# Editing a nanobody against Imm1

The site on the bacterial immunity protein Imm1 poses a problem of mixed chemistry. Acidic side chains share the surface with aromatic rings and glycine-rich strand, so a binder must accommodate charge, nonpolar patches and exposed backbone at once. Every structure and outcome here is computed, and none is measured.

Target sequence: MSQPWVILTRRYGGDTRSPSVAQLAEAVAELYHEILPGMTENDYAEHGAASLCHGFDDGPMYVLEVDRLREVTWEEWGDQDYEQELAPPRRMREVTEDQALRLWSWLAEGQIDRVRSLPWE

Starting nanobody: QVQLQESGGGLVQAGGSLRLSCAASGSISSLSDMGWYRQAPGKEREFVATISSAGFTYYADSVKGRFTISRDNAKNTVYLQMNSLKPEDTAVYYCAVRRLRGGRLLPFPDYWGQGTQVTVSS

Predicted starting complex, target first:
Amino acid sequence: MSQPWVILTRRYGGDTRSPSVAQLAEAVAELYHEILPGMTENDYAEHGAASLCHGFDDGPMYVLEVDRLREVTWEEWGDQDYEQELAPPRRMREVTEDQALRLWSWLAEGQIDRVRSLPWE
Amino acid sequence: QVQLQESGGGLVQAGGSLRLSCAASGSISSLSDMGWYRQAPGKEREFVATISSAGFTYYADSVKGRFTISRDNAKNTVYLQMNSLKPEDTAVYYCAVRRLRGGRLLPFPDYWGQGTQVTVSS
Repeated sequence: MSQPWVILTRRYGGDTRSPSVAQLAEAVAELYHEILPGMTENDYAEHGAASLCHGFDDGPMYVLEVDRLREVTWEEWGDQDYEQELAPPRRMREVTEDQALRLWSWLAEGQIDRVRSLPWE
Repeated sequence: QVQLQESGGGLVQAGGSLRLSCAASGSISSLSDMGWYRQAPGKEREFVATISSAGFTYYADSVKGRFTISRDNAKNTVYLQMNSLKPEDTAVYYCAVRRLRGGRLLPFPDYWGQGTQVTVSS
């Protein structure tokens, strides 16, 4: 029996297993509000995305990447190492902060079919 | 082909301090994240702190303000300064590396040290 797992990788690194809604919101806010003192545009570009992975012990893994440009990418993998792509990545542009948090919340809850059926580009 | 060796654990009174070190040897990418995880008896391993190659840090809420992670890229070594220690900090502390694959951090650390025991007495 496959056990699900959820891991949030934040834009500056680090991981949170089974993140709360508040932790997801904080991670989205880091992408949408670039207020750190001393950071340049190049610094932000180098650390420009965060991802939420929902996977199972024996593969597959489903990924939503949110980036600083308000784009979200939906990915489906057959493994935990980004080696076996199950479908081409799908994108959504001009995603609002609230929409990004909702997408991540659905994925964290395991609503994979709901996320997959959205109007991706 | 990375080996990680932790040191600096031990027994300390509540309110005290310890500094952990983790030396990495082998082929480690300068783009890898390094971090600390811990596991108390009967509990699952949990995230403590991480530092990116660029020096950005994240901490578990339970250790923010008390623990400080740092790294010396020239020595491939990461440190964890633990201040204001509490009995609930008692655990085996593991050093870990999360590599990049295809420009993306892997969702799990793929290299682990053997661990160092930290015991905080009341």

Residues are numbered sequentially along each chain, not by an antibody scheme. Each step makes one edit to the parent, the best nanobody so far, and only improvements are carried forward.

## Step 1: L100R

Leu100, in the binder's CDR3 loop, has no lasting contact with the target. What does arginine do here?

Result: Predicted binding is stronger, and this design becomes the parent. Arg100 forms a salt bridge with the target's Glu46. Its long, positive side chain probably reaches an acid that leucine cannot use.

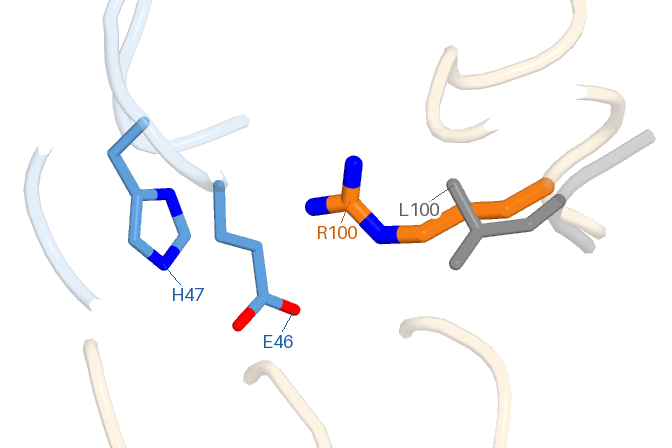
L100R beside the target's Glu46 and His47, with the old side chain gray, the new one orange and target residues blue. Dashes in these pictures mark polar contacts in a single prediction; a bond that most other predictions lack is treated as absent in the text.

## Step 2: P107Y

Pro107 in CDR3 rests against the target's Trp5 and Met61. How does tyrosine compare?

Result: The design ranks far lower. No reliable binding pose emerges, so there are no contacts to interpret. Proline restricts the backbone, and the loop may depend on that constraint.

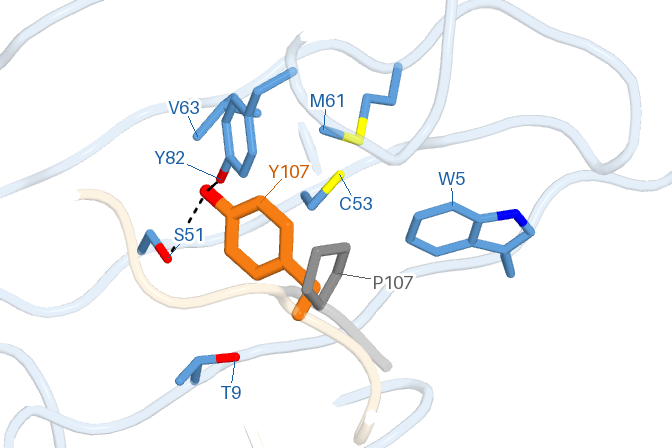
P107Y with the target's Trp5, Met61 and Tyr82.

## Step 3: A54R

Ala54 in CDR2 makes no consistent contact with Imm1. What follows when it becomes arginine?

Result: Computed binding goes up, and the edit is kept. Arg54 lies along the target's helical Asn42, Asp43 and Glu46, forming a salt bridge with Asp43, while the binder's Phe56 gains contact with the target's Leu36. A positive charge suits this acidic helix, though that does not establish the bridge as the cause.

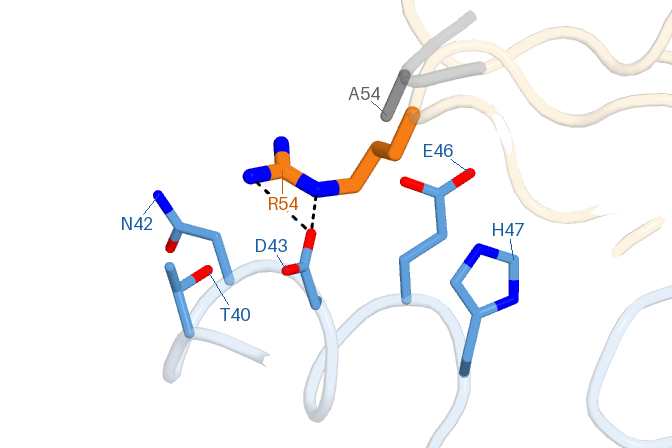
A54R with the target's Asn42, Asp43 and Glu46.

## Step 4: F108S

Phe108 in CDR3 sits against the target's Trp5, Ile7 and Gln80. What is the effect of a small, polar serine?

Result: Predicted binding is much weaker. Ser108 only grazes Ile7. The likely cost is the loss of a large ring covering this mostly nonpolar patch.

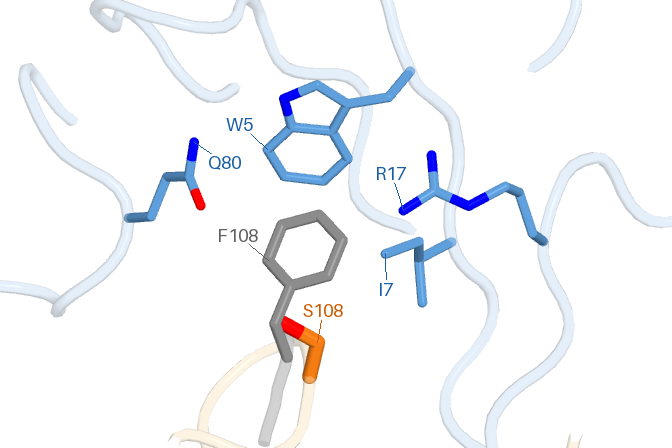
F108S with the target's Trp5, Ile7 and Gln80.

## Step 5: S32Y

Ser32 in CDR1 has no regular partner on the target. Does tyrosine change anything?

Result: The ranking is essentially unchanged, and serine stays. Tyr32 finds no partner either, which suggests that this position lies outside the interface.

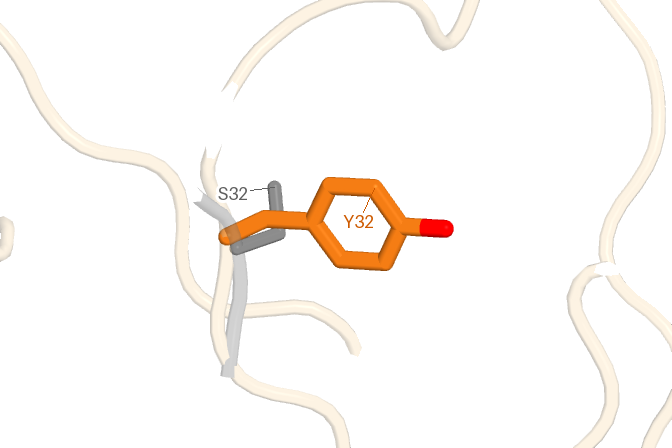
S32Y, with no target residue close enough to draw.

## Step 6: P107H

In this parent, the binder's Pro107 touches the target's Trp5. How does histidine fare in its place?

Result: Computed binding goes down sharply, and the model cannot place the nanobody with confidence. Like tyrosine, histidine has a ring in its side chain but lacks proline's hold on the backbone, which may be what counts.

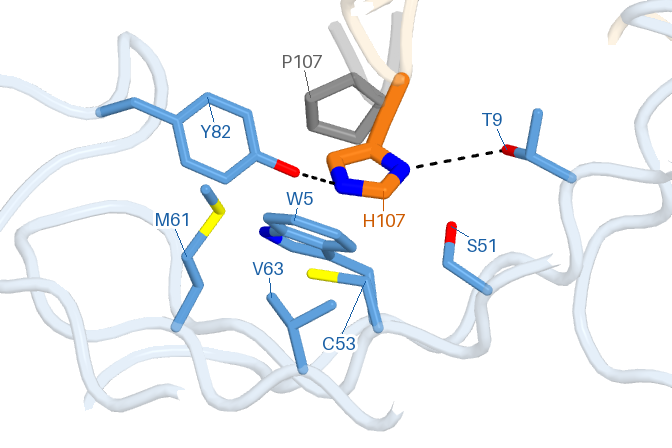
P107H with the target's Trp5, Cys53 and Met61.

## Step 7: R104L

Arg104 in CDR3 forms salt bridges with the target's Glu65 and Glu75 and leans on its Tyr82. What happens with leucine?

Result: This variant ranks far below the parent. Leu104 still touches Glu65 and Tyr82, but the bridges are gone. Placing a nonpolar group beside unpaired acids probably costs more than is recovered elsewhere, even with a new bridge from the binder's Glu44 to the target's Arg17.

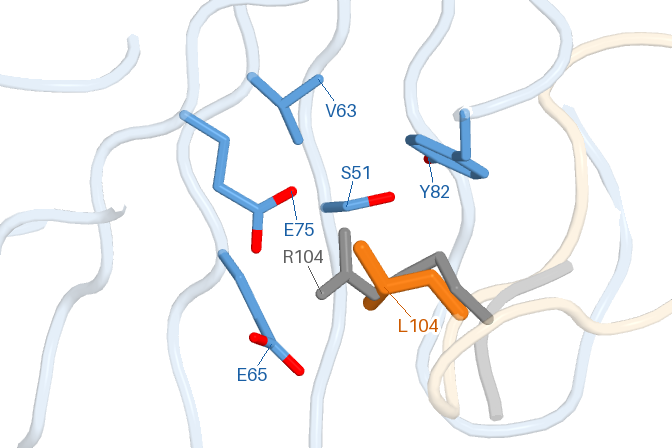
R104L with the target's Glu65, Glu75 and Tyr82.

## Step 8: P109T

Pro109 in CDR3 just brushes the target's Asp15. What does threonine do here?

Result: Predicted binding is far weaker. Thr109 makes no lasting contact, the pose shifts, and the binder's framework Tyr37 loses its hydrogen bond to Asp15. This proline probably matters for loop shape more than for anything it touches.

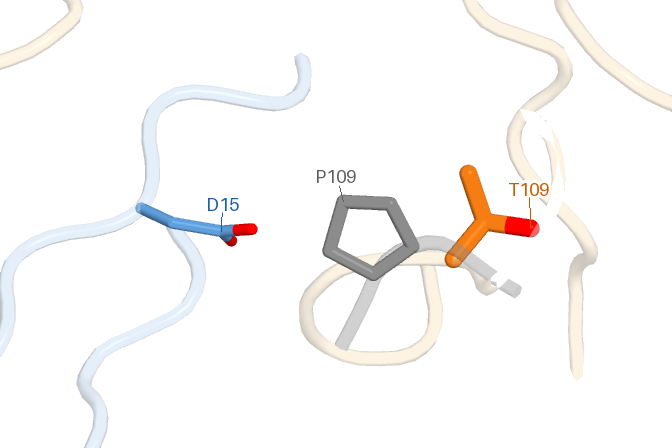
P109T near the target's Asp15.

## Step 9: Y58D

Tyr58 in CDR2 hydrogen-bonds to the target's Arg10 and lies against that residue and Gly13. How does aspartate compare?

Result: The design ranks higher and becomes the parent. Asp58 meets the target's Tyr12 and Gly14 and hydrogen-bonds to the Gly14 backbone. The binder's Arg98 moves its own backbone hydrogen bond from Gly14 to Gly13. Glycines leave the main chain accessible, which plausibly suits a short hydrogen-bond acceptor.

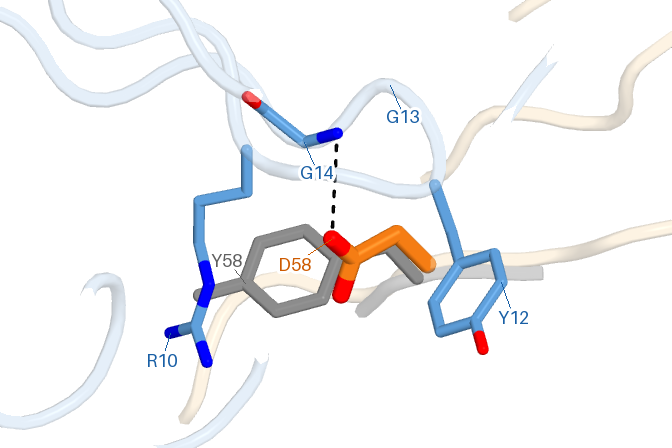
Y58D with the target's Arg10, Tyr12, Gly13 and Gly14.

## Step 10: S32Y

The binder's Ser32 still has no steady partner on Imm1. What does tyrosine do in the new parent?

Result: Computed binding stays about level, so the edit is not kept. A few contacts change elsewhere, but Tyr32 again fails to engage the target.

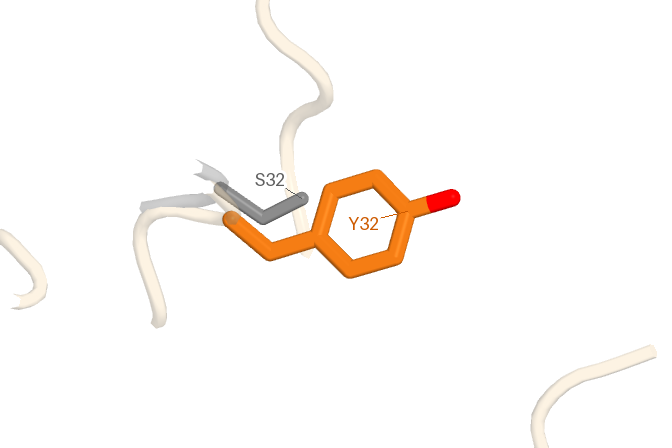
S32Y, with no target residue near enough to show.

## Step 11: S52N

Ser52 in CDR2 hydrogen-bonds to the target's His47. What happens with asparagine, which is also polar?

Result: Predicted binding is weaker. Asn52 makes only slight contact with His47, and the binder's Arg54 loses some contact with the target's Asn42 and Asp43. The hydrogen bond seems to need serine's short reach.

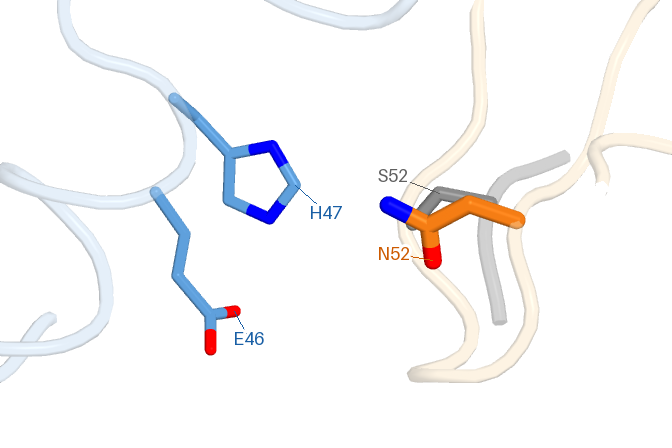
S52N with the target's Glu46 and His47.

## Step 12: S52P

The parent retains Ser52 and its hydrogen bond to the target's His47. How does proline fare here?

Result: Computed binding goes down steeply. Pro52 hardly meets His47, although the backbone of the binder's Phe56 now bonds to it. Proline lacks the hydroxyl and may also distort CDR2.

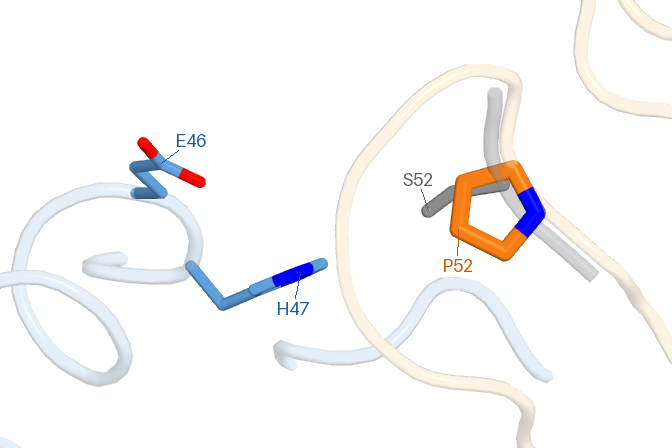
P52 in the S52P variant, with the target's Glu46 and His47.

## Step 13: P107Y

The binder's Pro107 now touches the target's Trp5 and Gln80. What does tyrosine do in this parent?

Result: The variant ranks lower, though this time a pose emerges. Tyr107 contacts the target's Trp5, Ile7, Cys53 and Met61 and hydrogen-bonds to its Ser51 and Tyr82. These added contacts do not explain the decline, which again points tentatively to proline's role in shaping the loop.

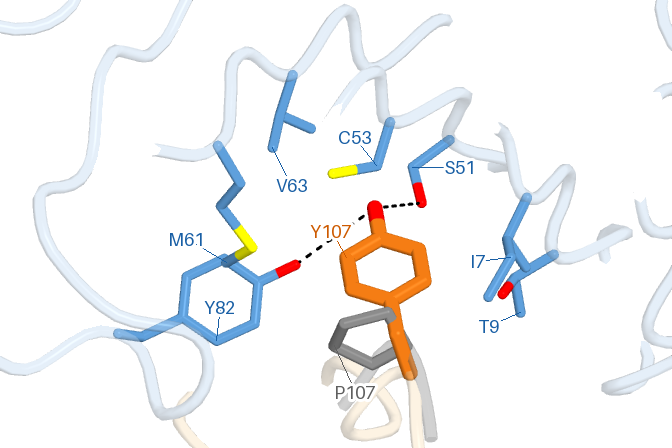
P107Y with the target's Ile7, Ser51, Cys53, Met61 and Tyr82.

## Step 14: F108E

The binder's Phe108 covers the target's Trp5, Ile7 and Gln80. What is the effect of glutamate?

Result: Predicted binding is weaker. Glu108 keeps Ile7 and gains a salt bridge to the target's Arg17, but gives up Trp5 and Gln80. The binder's Ser52 also loses its hydrogen bond. A new charge pair apparently cannot replace the aromatic ring.

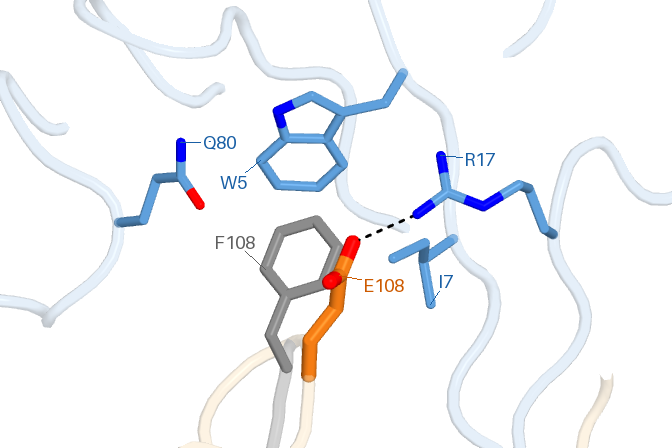
F108E with the target's Trp5, Ile7, Arg17 and Gln80.

## Step 15: S52K

The binder's Ser52 bonds to the target's His47, close to the acidic helix. How does lysine compare?

Result: Computed binding goes down. Lys52 lies against the target's Tyr12 and His47 without the hydrogen bond, and the binder's Arg54 loses close contact with the helix. All the replacements tried here forfeit that bond, suggesting a need for a small hydroxyl side chain.

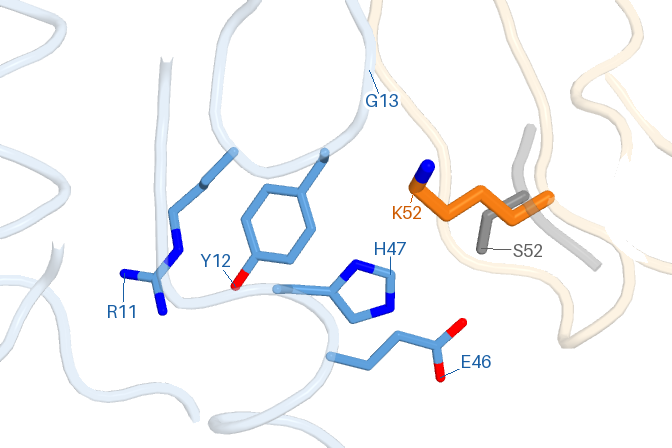
S52K with the target's Tyr12, Glu46 and His47.

## Step 16: R98G

Arg98 in CDR3 lies against the target's Thr9 and hydrogen-bonds to it and to the Gly13 backbone. What follows when it becomes glycine?

Result: The design ranks much lower, with no dependable pose. Glycine removes those hydrogen bonds and adds flexibility, and either change could be responsible.

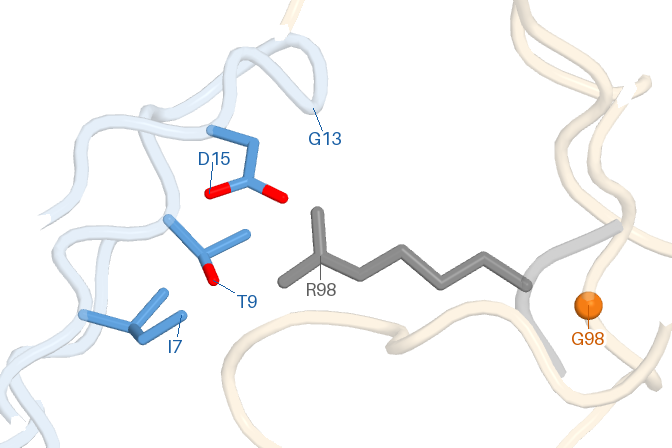
R98G laid onto the parent's pose, with the target's Thr9, Gly13 and Asp15.

## Step 17: R54G

The binder's Arg54 touches the target's Asn42 and Glu46 and forms a salt bridge with its Asp43. What does glycine do here?

Result: Predicted binding is about the same, and arginine stays. Gly54 has no lasting contact, so the bridge appears dispensable in this parent. The contacts do not explain why arginine beats alanine yet only matches glycine.

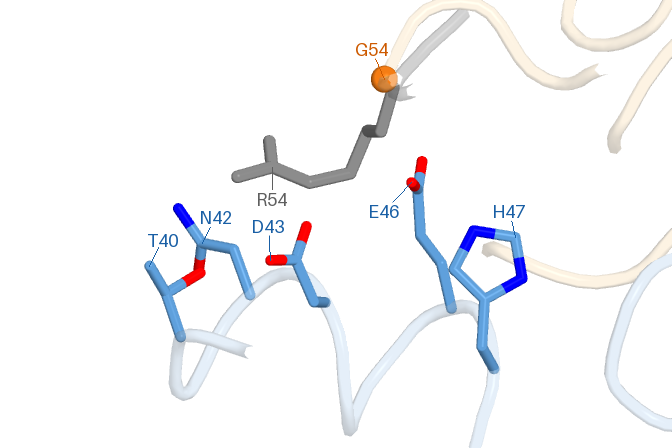
R54G with the target's Asn42, Asp43 and Glu46.

## Step 18: D58L

The binder's Asp58 touches the target's Tyr12 and hydrogen-bonds to its Gly14 backbone. How does leucine, of similar shape, compare?

Result: Computed binding goes down a long way. Leu58 touches the target's Arg10 instead, and the binder's Arg98 shifts its backbone bond back to Gly14. Tyrosine and aspartate both make hydrogen bonds here, so leucine's inability to do so is the likely problem.

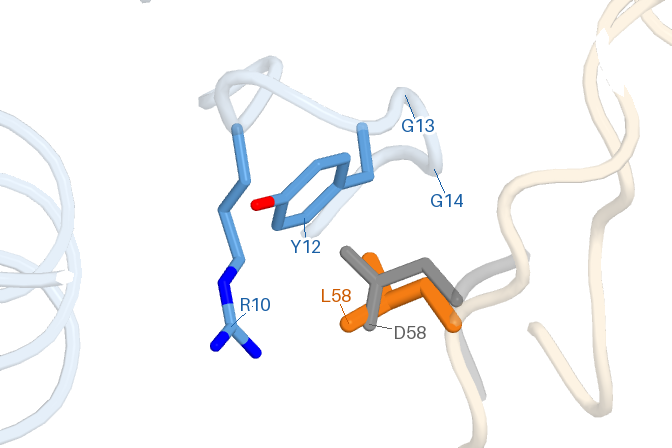
D58L with the target's Arg10, Tyr12 and Gly14.

## The final design

The best design carries L100R, A54R and Y58D. It ranks far higher than the starting nanobody, and its interface is predicted with confidence.

Final nanobody: QVQLQESGGGLVQAGGSLRLSCAASGSISSLSDMGWYRQAPGKEREFVATISSRGFTDYADSVKGRFTISRDNAKNTVYLQMNSLKPEDTAVYYCAVRRRRGGRLLPFPDYWGQGTQVTVSS

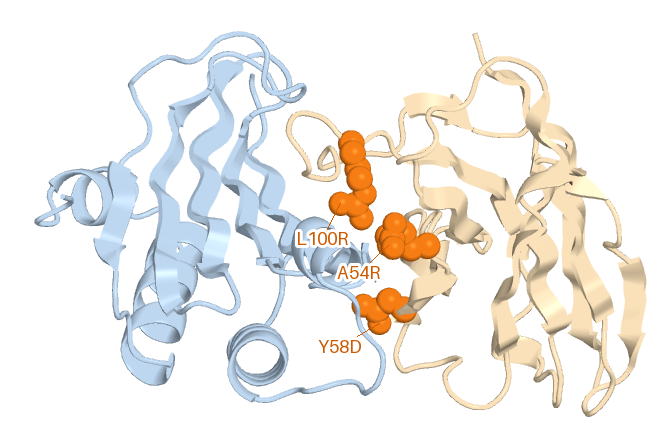
The final complex, with the target pale blue, the binder pale orange and side chains that differ from the start as orange spheres.

## What Imm1 wants from a binder

The predictions favor positive charge facing the target's acids, with the binder's Arg100 at Glu46 and its Arg104 near Glu65 and Glu75. Arginine at binder position 54 suits the acidic helix, but glycine does about as well.

They also favor well-placed hydrogen bonds, from the binder's Ser52 to the target's His47, from Asp58 to the Gly14 backbone, and from Arg98 to Thr9 and Gly13. The target's Trp5 and Ile7 appear to need a large nonpolar side chain such as the binder's Phe108, with Pro107 and Pro109 probably holding the loop in shape.

On these predictions, avoid replacing those prolines, enlarging Ser52, removing the side chain at 98, making 108 polar, or putting leucine at 58 or 104. Added contacts alone do not guarantee stronger computed binding.